Designing a minibinder against a HigA antidote protein

The target was a HigA family addiction module antidote protein from Undibacterium, possibly a single domain of it. Its site combined helical surface with neighbouring loops, and the binder was an 88-residue helical miniprotein. Every structure and outcome here was computed rather than measured.

Target sequence: MKNKPIERDPNRKPTHPGEILKENVLPELRISQAALAKKLNVSRYTISKILQAKASLNAEISVALEAHVGSTAEQWMRMQIAHDLWVARRSAKLY

Starting binder: MLYKEVEKVLYKVKNTSKTAKEAAEIVEKFIEEAIKKSANKFFKIFLKSKRRKIRRLKLRGLNDEDLLEEILNILYSLFDVFLYDEED

Modelled complex:
């Protein structure tokens, strides 16, 4: 097979932003899920679901992430959208 | 800008590295340089976390195929994060 230009593998699930928070951000900042929930002004249940990739970021949470973690709200939302669309498209294919 | 640099690194890993350990060294070196260059707090946090993961992977005694898979997964995660950064 020829080597092809580097492309996103369509069969690879895009990274959920909650995974980045759980695996990369919280450990490096040494803060708890509860502390993150407080910074983002969301319930501990909501933050727990997001960190498990079981709930999506919304615009309000993404603006709070920009303020307290960094990056931009747009970047947080783009990651979430890419993940959600990939999942939705895969579910449609199963039917 | 950074996604173009990740693209070059992925190409280098796929086309020039002979072992997964060599691929790991290439990626780790790229991450170290990216940490030094970045003024973005989030990117530094993210990159430092991935550097730690590469260092841990090198210590696990994984066979060549498994180590390469993990290194490529790290590169693809960098792609996910940096592609949506509108650096141009």

At the outset, the binder's third helix lay against target I20, N24, E28 and W76, its fourth helix reached R12 and T15, and its tail met Q75 and R78. Each step made substitutions in the current lead, initially this starting binder, and was compared with it.

Step 1. In N40S+D80I, binder N40 had only grazed target S71, while D80 had formed a salt bridge with target R12 and hydrogen bonds with T15. Model output indicated impaired binding, and the pair was dropped. No reliable pose emerged. Isoleucine can supply neither the charge nor the side-chain hydrogen bonds of aspartate, a plausible cause, though N40S was not tested separately.

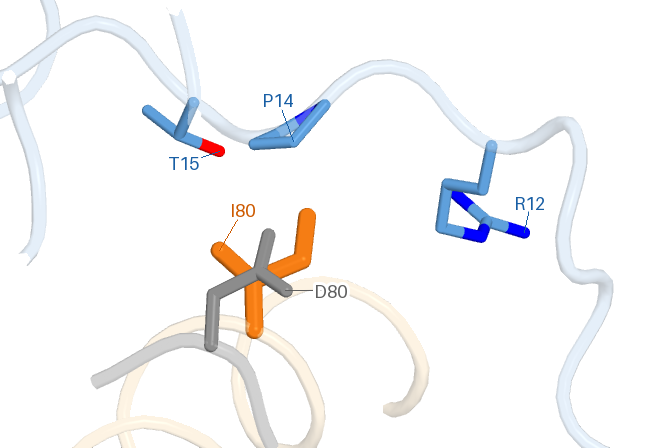
Binder D80I near target R12, P14 and T15, with the old side chain gray, the new one orange and target residues blue. Dashes in these pictures mark polar contacts in a single prediction; some don't hold up in repeat predictions, and the text doesn't count them.

Step 2. R52K+F79Y changed an arginine paired with target E28 and a phenylalanine resting on target I6. The pair strengthened predicted binding and became the current lead. Binder K52 kept the salt bridge, and Y79 now lay against target R8. Elsewhere, binder F42 reached target V69, Y76 met R8, and E69 paired with R12. The gain may have come from this wider engagement, but neither substitution could be credited alone.

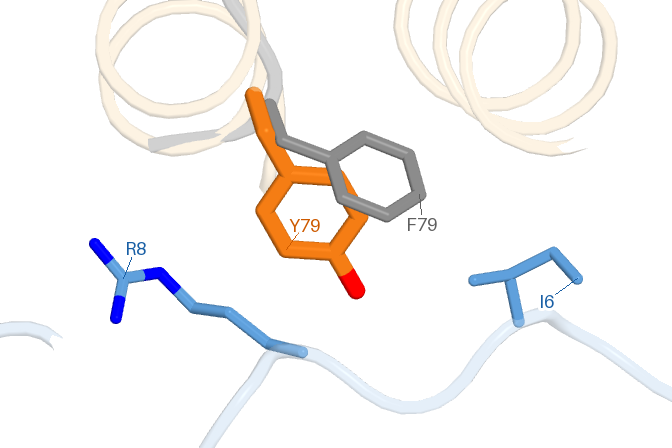
Binder F79Y with target I6 and R8.

Step 3. S49K+E69L replaced a serine hydrogen-bonded to target N24 and the E23 backbone, and the glutamate paired with target R12. Against the current lead, predicted binding was far weaker, and the variant was discarded. The model could not place it with confidence. Lysine may have been too long for the serine's close-fitting position, and leucine could not preserve the salt bridge.

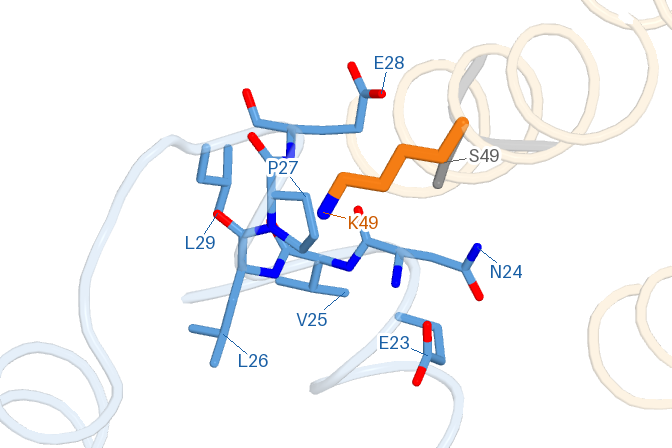
Binder S49K near target E23, N24 and E28, with the variant laid onto the earlier design's pose.

Step 4. Before Y76E+Y84G, binder Y76 had packed against target R8 and R12, and Y84 against R78. Were the pair adopted, the target was expected to be held more weakly, so the lead stayed. Binder E76 gained a salt bridge to target R8 and a hydrogen bond to the D9 backbone, but G84 scarcely reached R78, and binder E69 lost its bridge to R12. The new polar contacts perhaps failed to repay the loss of aromatic surface and that bridge.

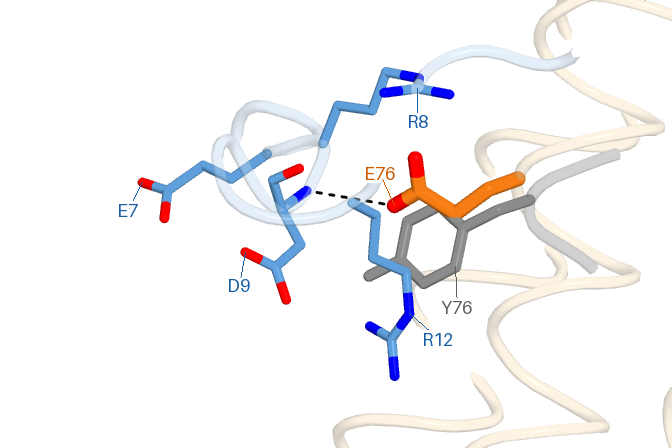
Binder Y76E with target R8, D9 and R12.

Step 5. Y76K+F82E altered the same tyrosine beside target R8 and R12, along with a phenylalanine that brushed target Q75. The pair seemed to diminish predicted affinity sharply and was set aside. There was no trustworthy pose to inspect. A lysine beside two arginines could be repelled, although F82E might also have disturbed the binder's helix.

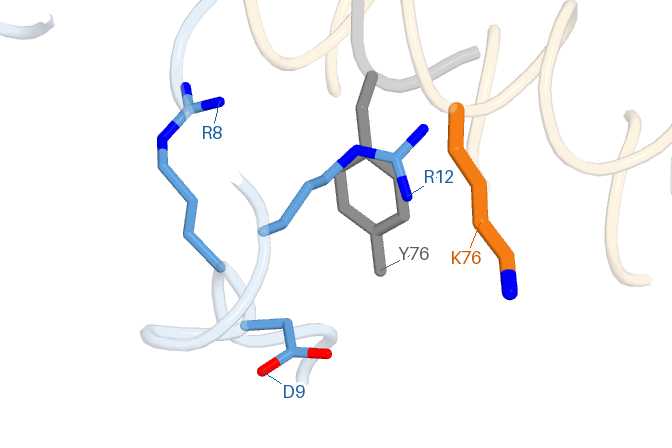
Binder Y76K with target R8, D9 and R12.

Step 6. S49L+D85H changed the serine bonded to target E23 and N24, and a tail aspartate at the fringe of target Q75. The model reported impaired binding, leaving the lead in place. The pose shifted: binder L49 touched only target E23, while H85 hydrogen-bonded to S71 and packed against Q75 and W76. Binder F42 lost target V69, G70 and S71. As with lysine, extra bulk at position 49 may have prevented close seating.

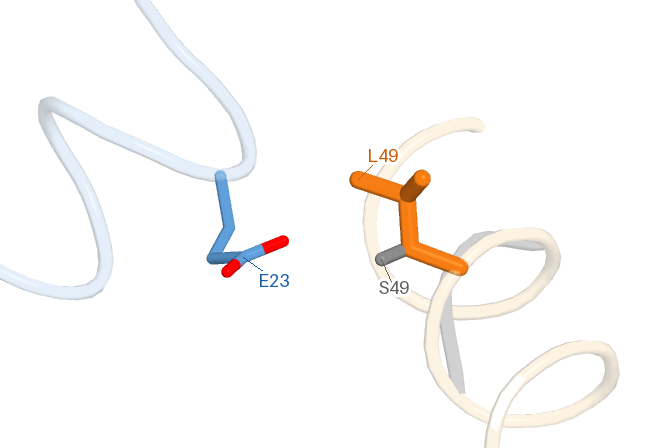
Binder S49L beside target E23, with the old binder laid onto the new pose.

Step 7. S49K+D80I combined two substitutions tried earlier. Binder S49 had bonded to target E23 and N24, while D80 now paired with target R8 and bonded to T15 and Q75. The combination greatly weakened predicted binding and was not kept. No dependable pose was found. Losing short polar side chains on both helices probably removed two anchors at once.

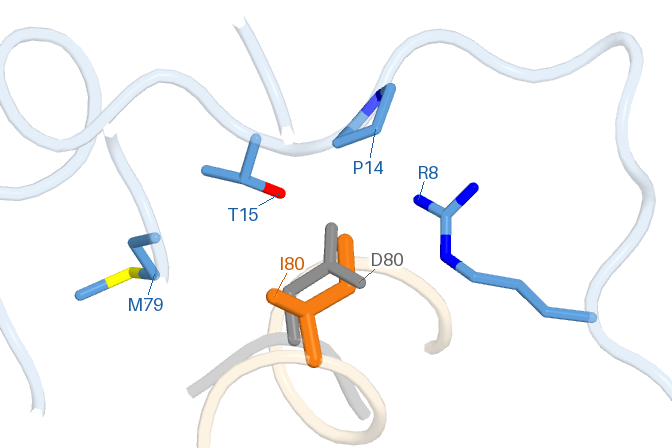
Binder D80I near target R8, P14, T15 and M79, with the variant laid onto the earlier design's pose.

Step 8. E7Q+Y84G replaced a glutamate that skimmed target P5 and I6, and the tyrosine lying on target R78. Compared with the current lead, modelled binding was stronger, and both were carried forward. Binder Q7 remained peripheral, while G84 made a backbone hydrogen bond to target R78. Glycine's flexibility may have helped the tail settle. Its presence here also cast suspicion on Y76E in step 4, though E7Q prevented a clean comparison.

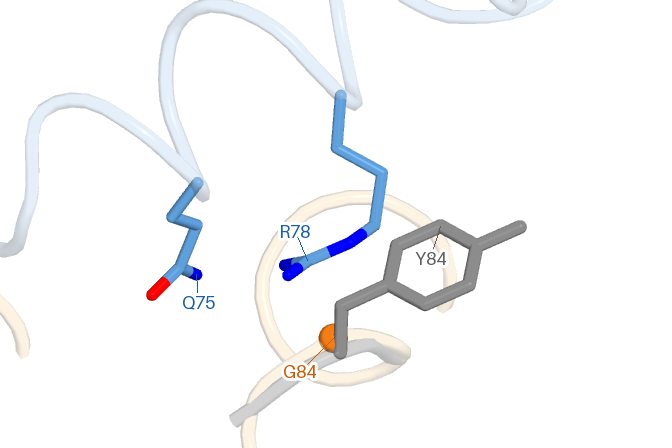
Binder Y84G with target Q75 and R78.

Step 9. In Y11E+K52M, binder Y11 had rested on target I6, and K52 had both packed and paired with E28. With these substitutions, the predicted hold on the target was weaker, and they were dropped. Binder E11 still touched target I6, but M52 had no stable partner, and binder L72 lost contact with target R12. Methionine has roughly lysine's reach without its charge, so the missing salt bridge was a likely contributor.

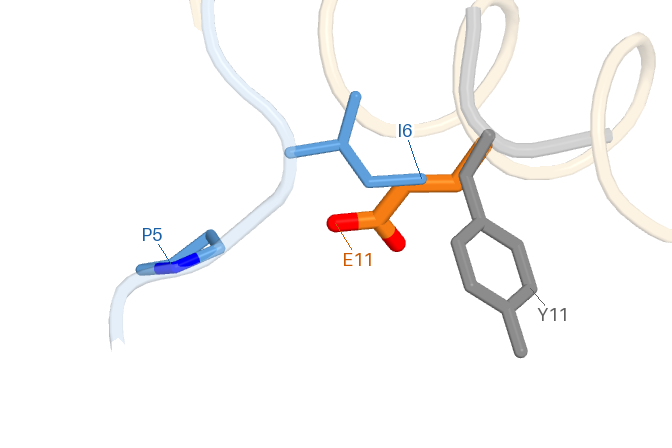
Binder Y11E with target P5 and I6.

Step 10. S17A+L83E changed two binder residues that had no consistent contact with the target. The pair appeared to leave predicted affinity about intact, and the lead was retained. Binder A17 stayed clear, whereas E83 formed a salt bridge with target R78. An exposed ion pair can add little because water already stabilizes both charges, which may explain the result.

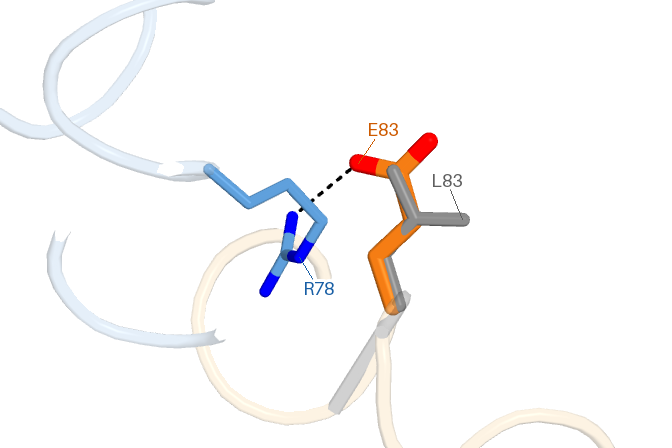
Binder L83E with target R78.

Step 11. Before F42Y+N73V, binder F42 had nestled among target I20, V69, G70, S71 and W76, and N73 had hydrogen-bonded to R12. Model output showed severely impaired binding, so neither was adopted. The complex had no convincing pose. Tyrosine's hydroxyl may have been hard to accommodate in that largely nonpolar pocket, while valine gave up the hydrogen bond and is a poor helix former.

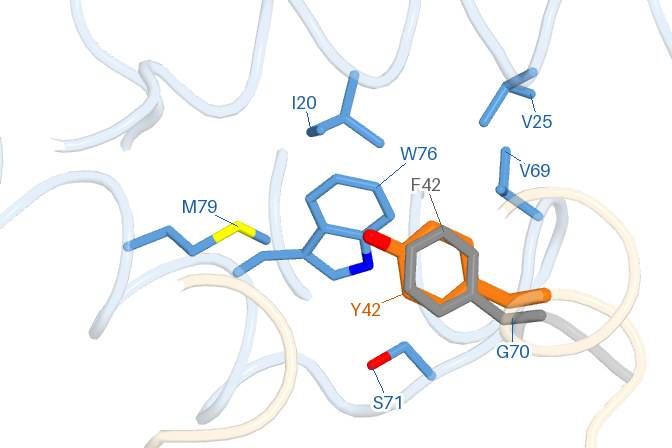
Binder F42Y with target I20, V69, G70, S71 and W76.

Step 12. Q7K+K52V altered the glutamine at the edge of target P5 and I6, and the lysine paired with target E28. The substitutions weakened computed binding and were discarded. Binder K7 just brushed target I6, V52 made no lasting contact, and binder L72 again parted from target R12. The shared result with methionine pointed toward a need for positive charge at position 52.

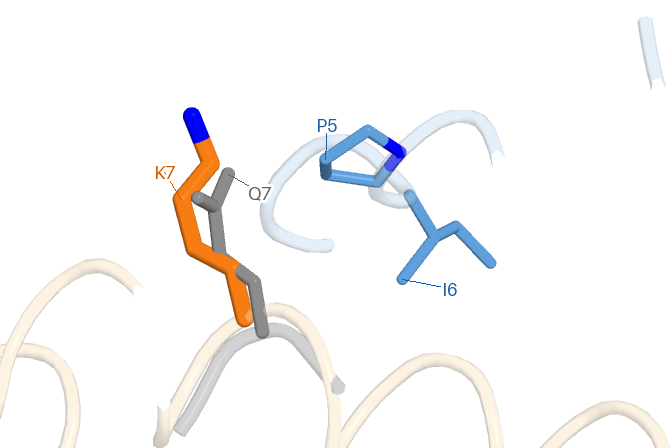
Binder Q7K with target P5 and I6.

Step 13. M1S+F46L replaced the binder's first residue, which had no steady target contact, and a phenylalanine packed against target I20 and N24. Relative to the current lead, predicted binding was stronger, and this became the new lead. Binder S1 stayed free and L46 kept both contacts. Binder K50 gained a hydrogen bond to target N24 and V81 reached M79, although F42 lost I20 and L72 lost R12. The smaller leucine may have let its neighbours settle closer, but its effect was not isolated.

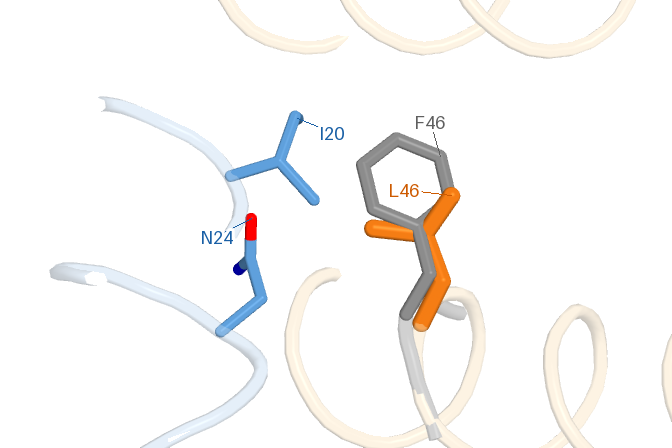
Binder F46L with target I20 and N24.

Step 14. K52N+S77D changed the lysine paired with target E28 and a serine lightly touching target T15 and I20. A weaker hold on the target was predicted, so the lead stood. Binder D77 paired with target R12, bonded to T15 and packed against I20, while F42 and I45 gained nonpolar contacts. However, binder N52 hardly reached target E28, S49 lost its packing there, and E69 lost its bridge to R12. The additions apparently did not make up for the loosened grip on E28 and the displaced bridge.

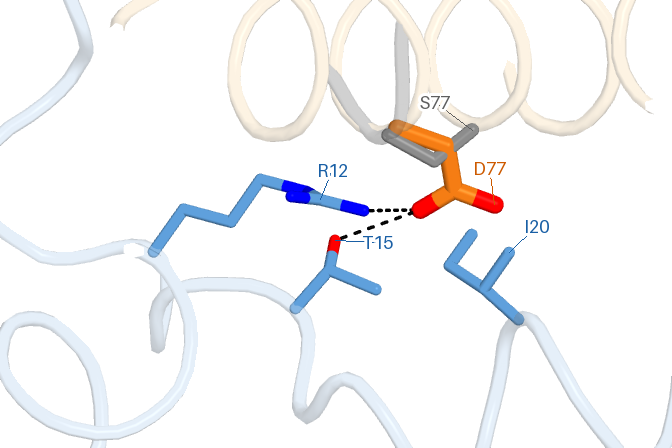
Binder S77D with target R12, T15 and I20.

Step 15. N40K+L68A involved two binder positions with no persistent target contact. The pair seemed to leave modelled affinity essentially unchanged and was not carried forward. Neither new side chain engaged the target, suggesting that these positions had some latitude.

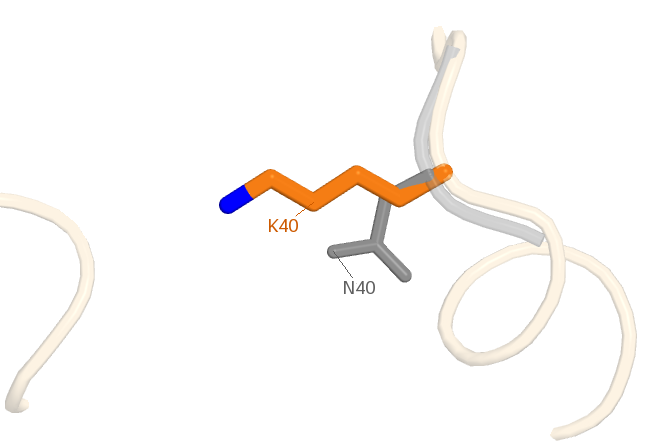
Binder N40K, with no target residue close enough to be drawn.

Step 16. In F42M+L46H, binder F42 had packed against target V69, G70, S71 and W76, and L46 against I20 and N24. The model indicated heavily impaired binding, and the lead was kept. Binder M42 retained only target S71 and W76, while H46 hydrogen-bonded to N24 but left I20. Binder I45 and D80 picked up contacts, but S49 lost packing and K50 lost its bond to target N24. Thinning the hydrophobic core of the interface was the likely cost.

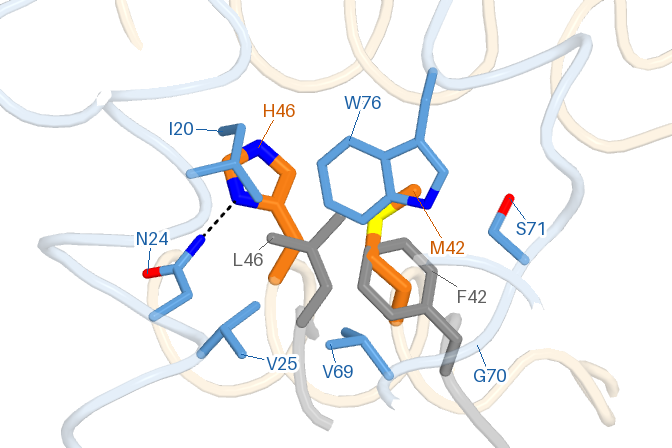
Binder F42M+L46H with target I20, N24, V69, G70, S71 and W76.

The best design overall came from step 13 and carried M1S+E7Q+F46L+R52K+F79Y+Y84G. Its predicted binding was far better than that of the starting binder, and its interface was modelled with confidence.

Final binder: SLYKEVQKVLYKVKNTSKTAKEAAEIVEKFIEEAIKKSANKFFKILLKSKRKKIRRLKLRGLNDEDLLEEILNILYSLYDVFLGDEED

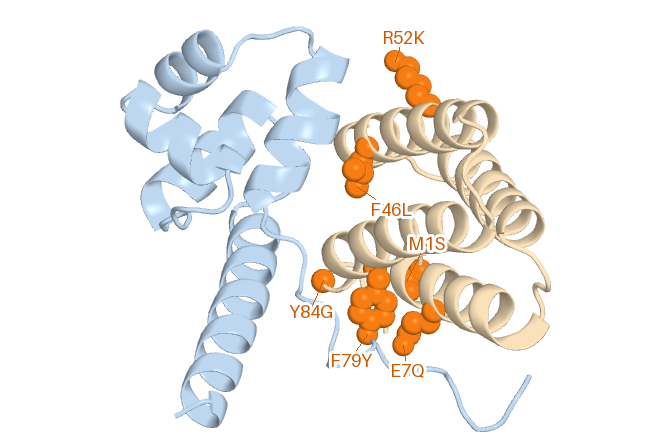
The final complex, with the target pale blue, the binder pale orange and side chains differing from the start shown as orange spheres.

Since substitutions always came in pairs, the lessons for single positions remained inferences. On the binder's third helix, the predictions favored phenylalanine at 42 against target V69 through S71 and W76, and a nonpolar residue such as leucine at 46 against I20. They also favored a small serine at 49 and lysine at 50, both bonding to target N24, and a positive charge at 52 facing E28.

On the fourth helix, the favored design met target R8 and R12 with acidic residues at binder 69 and 80, asparagine at 73, and tyrosines at 76 and 79. Binder D80 also bonded to target T15, and V81 covered I20 and M79. The predictions argued against bulk at binder 49, neutral residues at 52, charge at 76, isoleucine at 80, and changes to F42. Above all, they favored preserving this fitted core over trading parts of it for new salt bridges.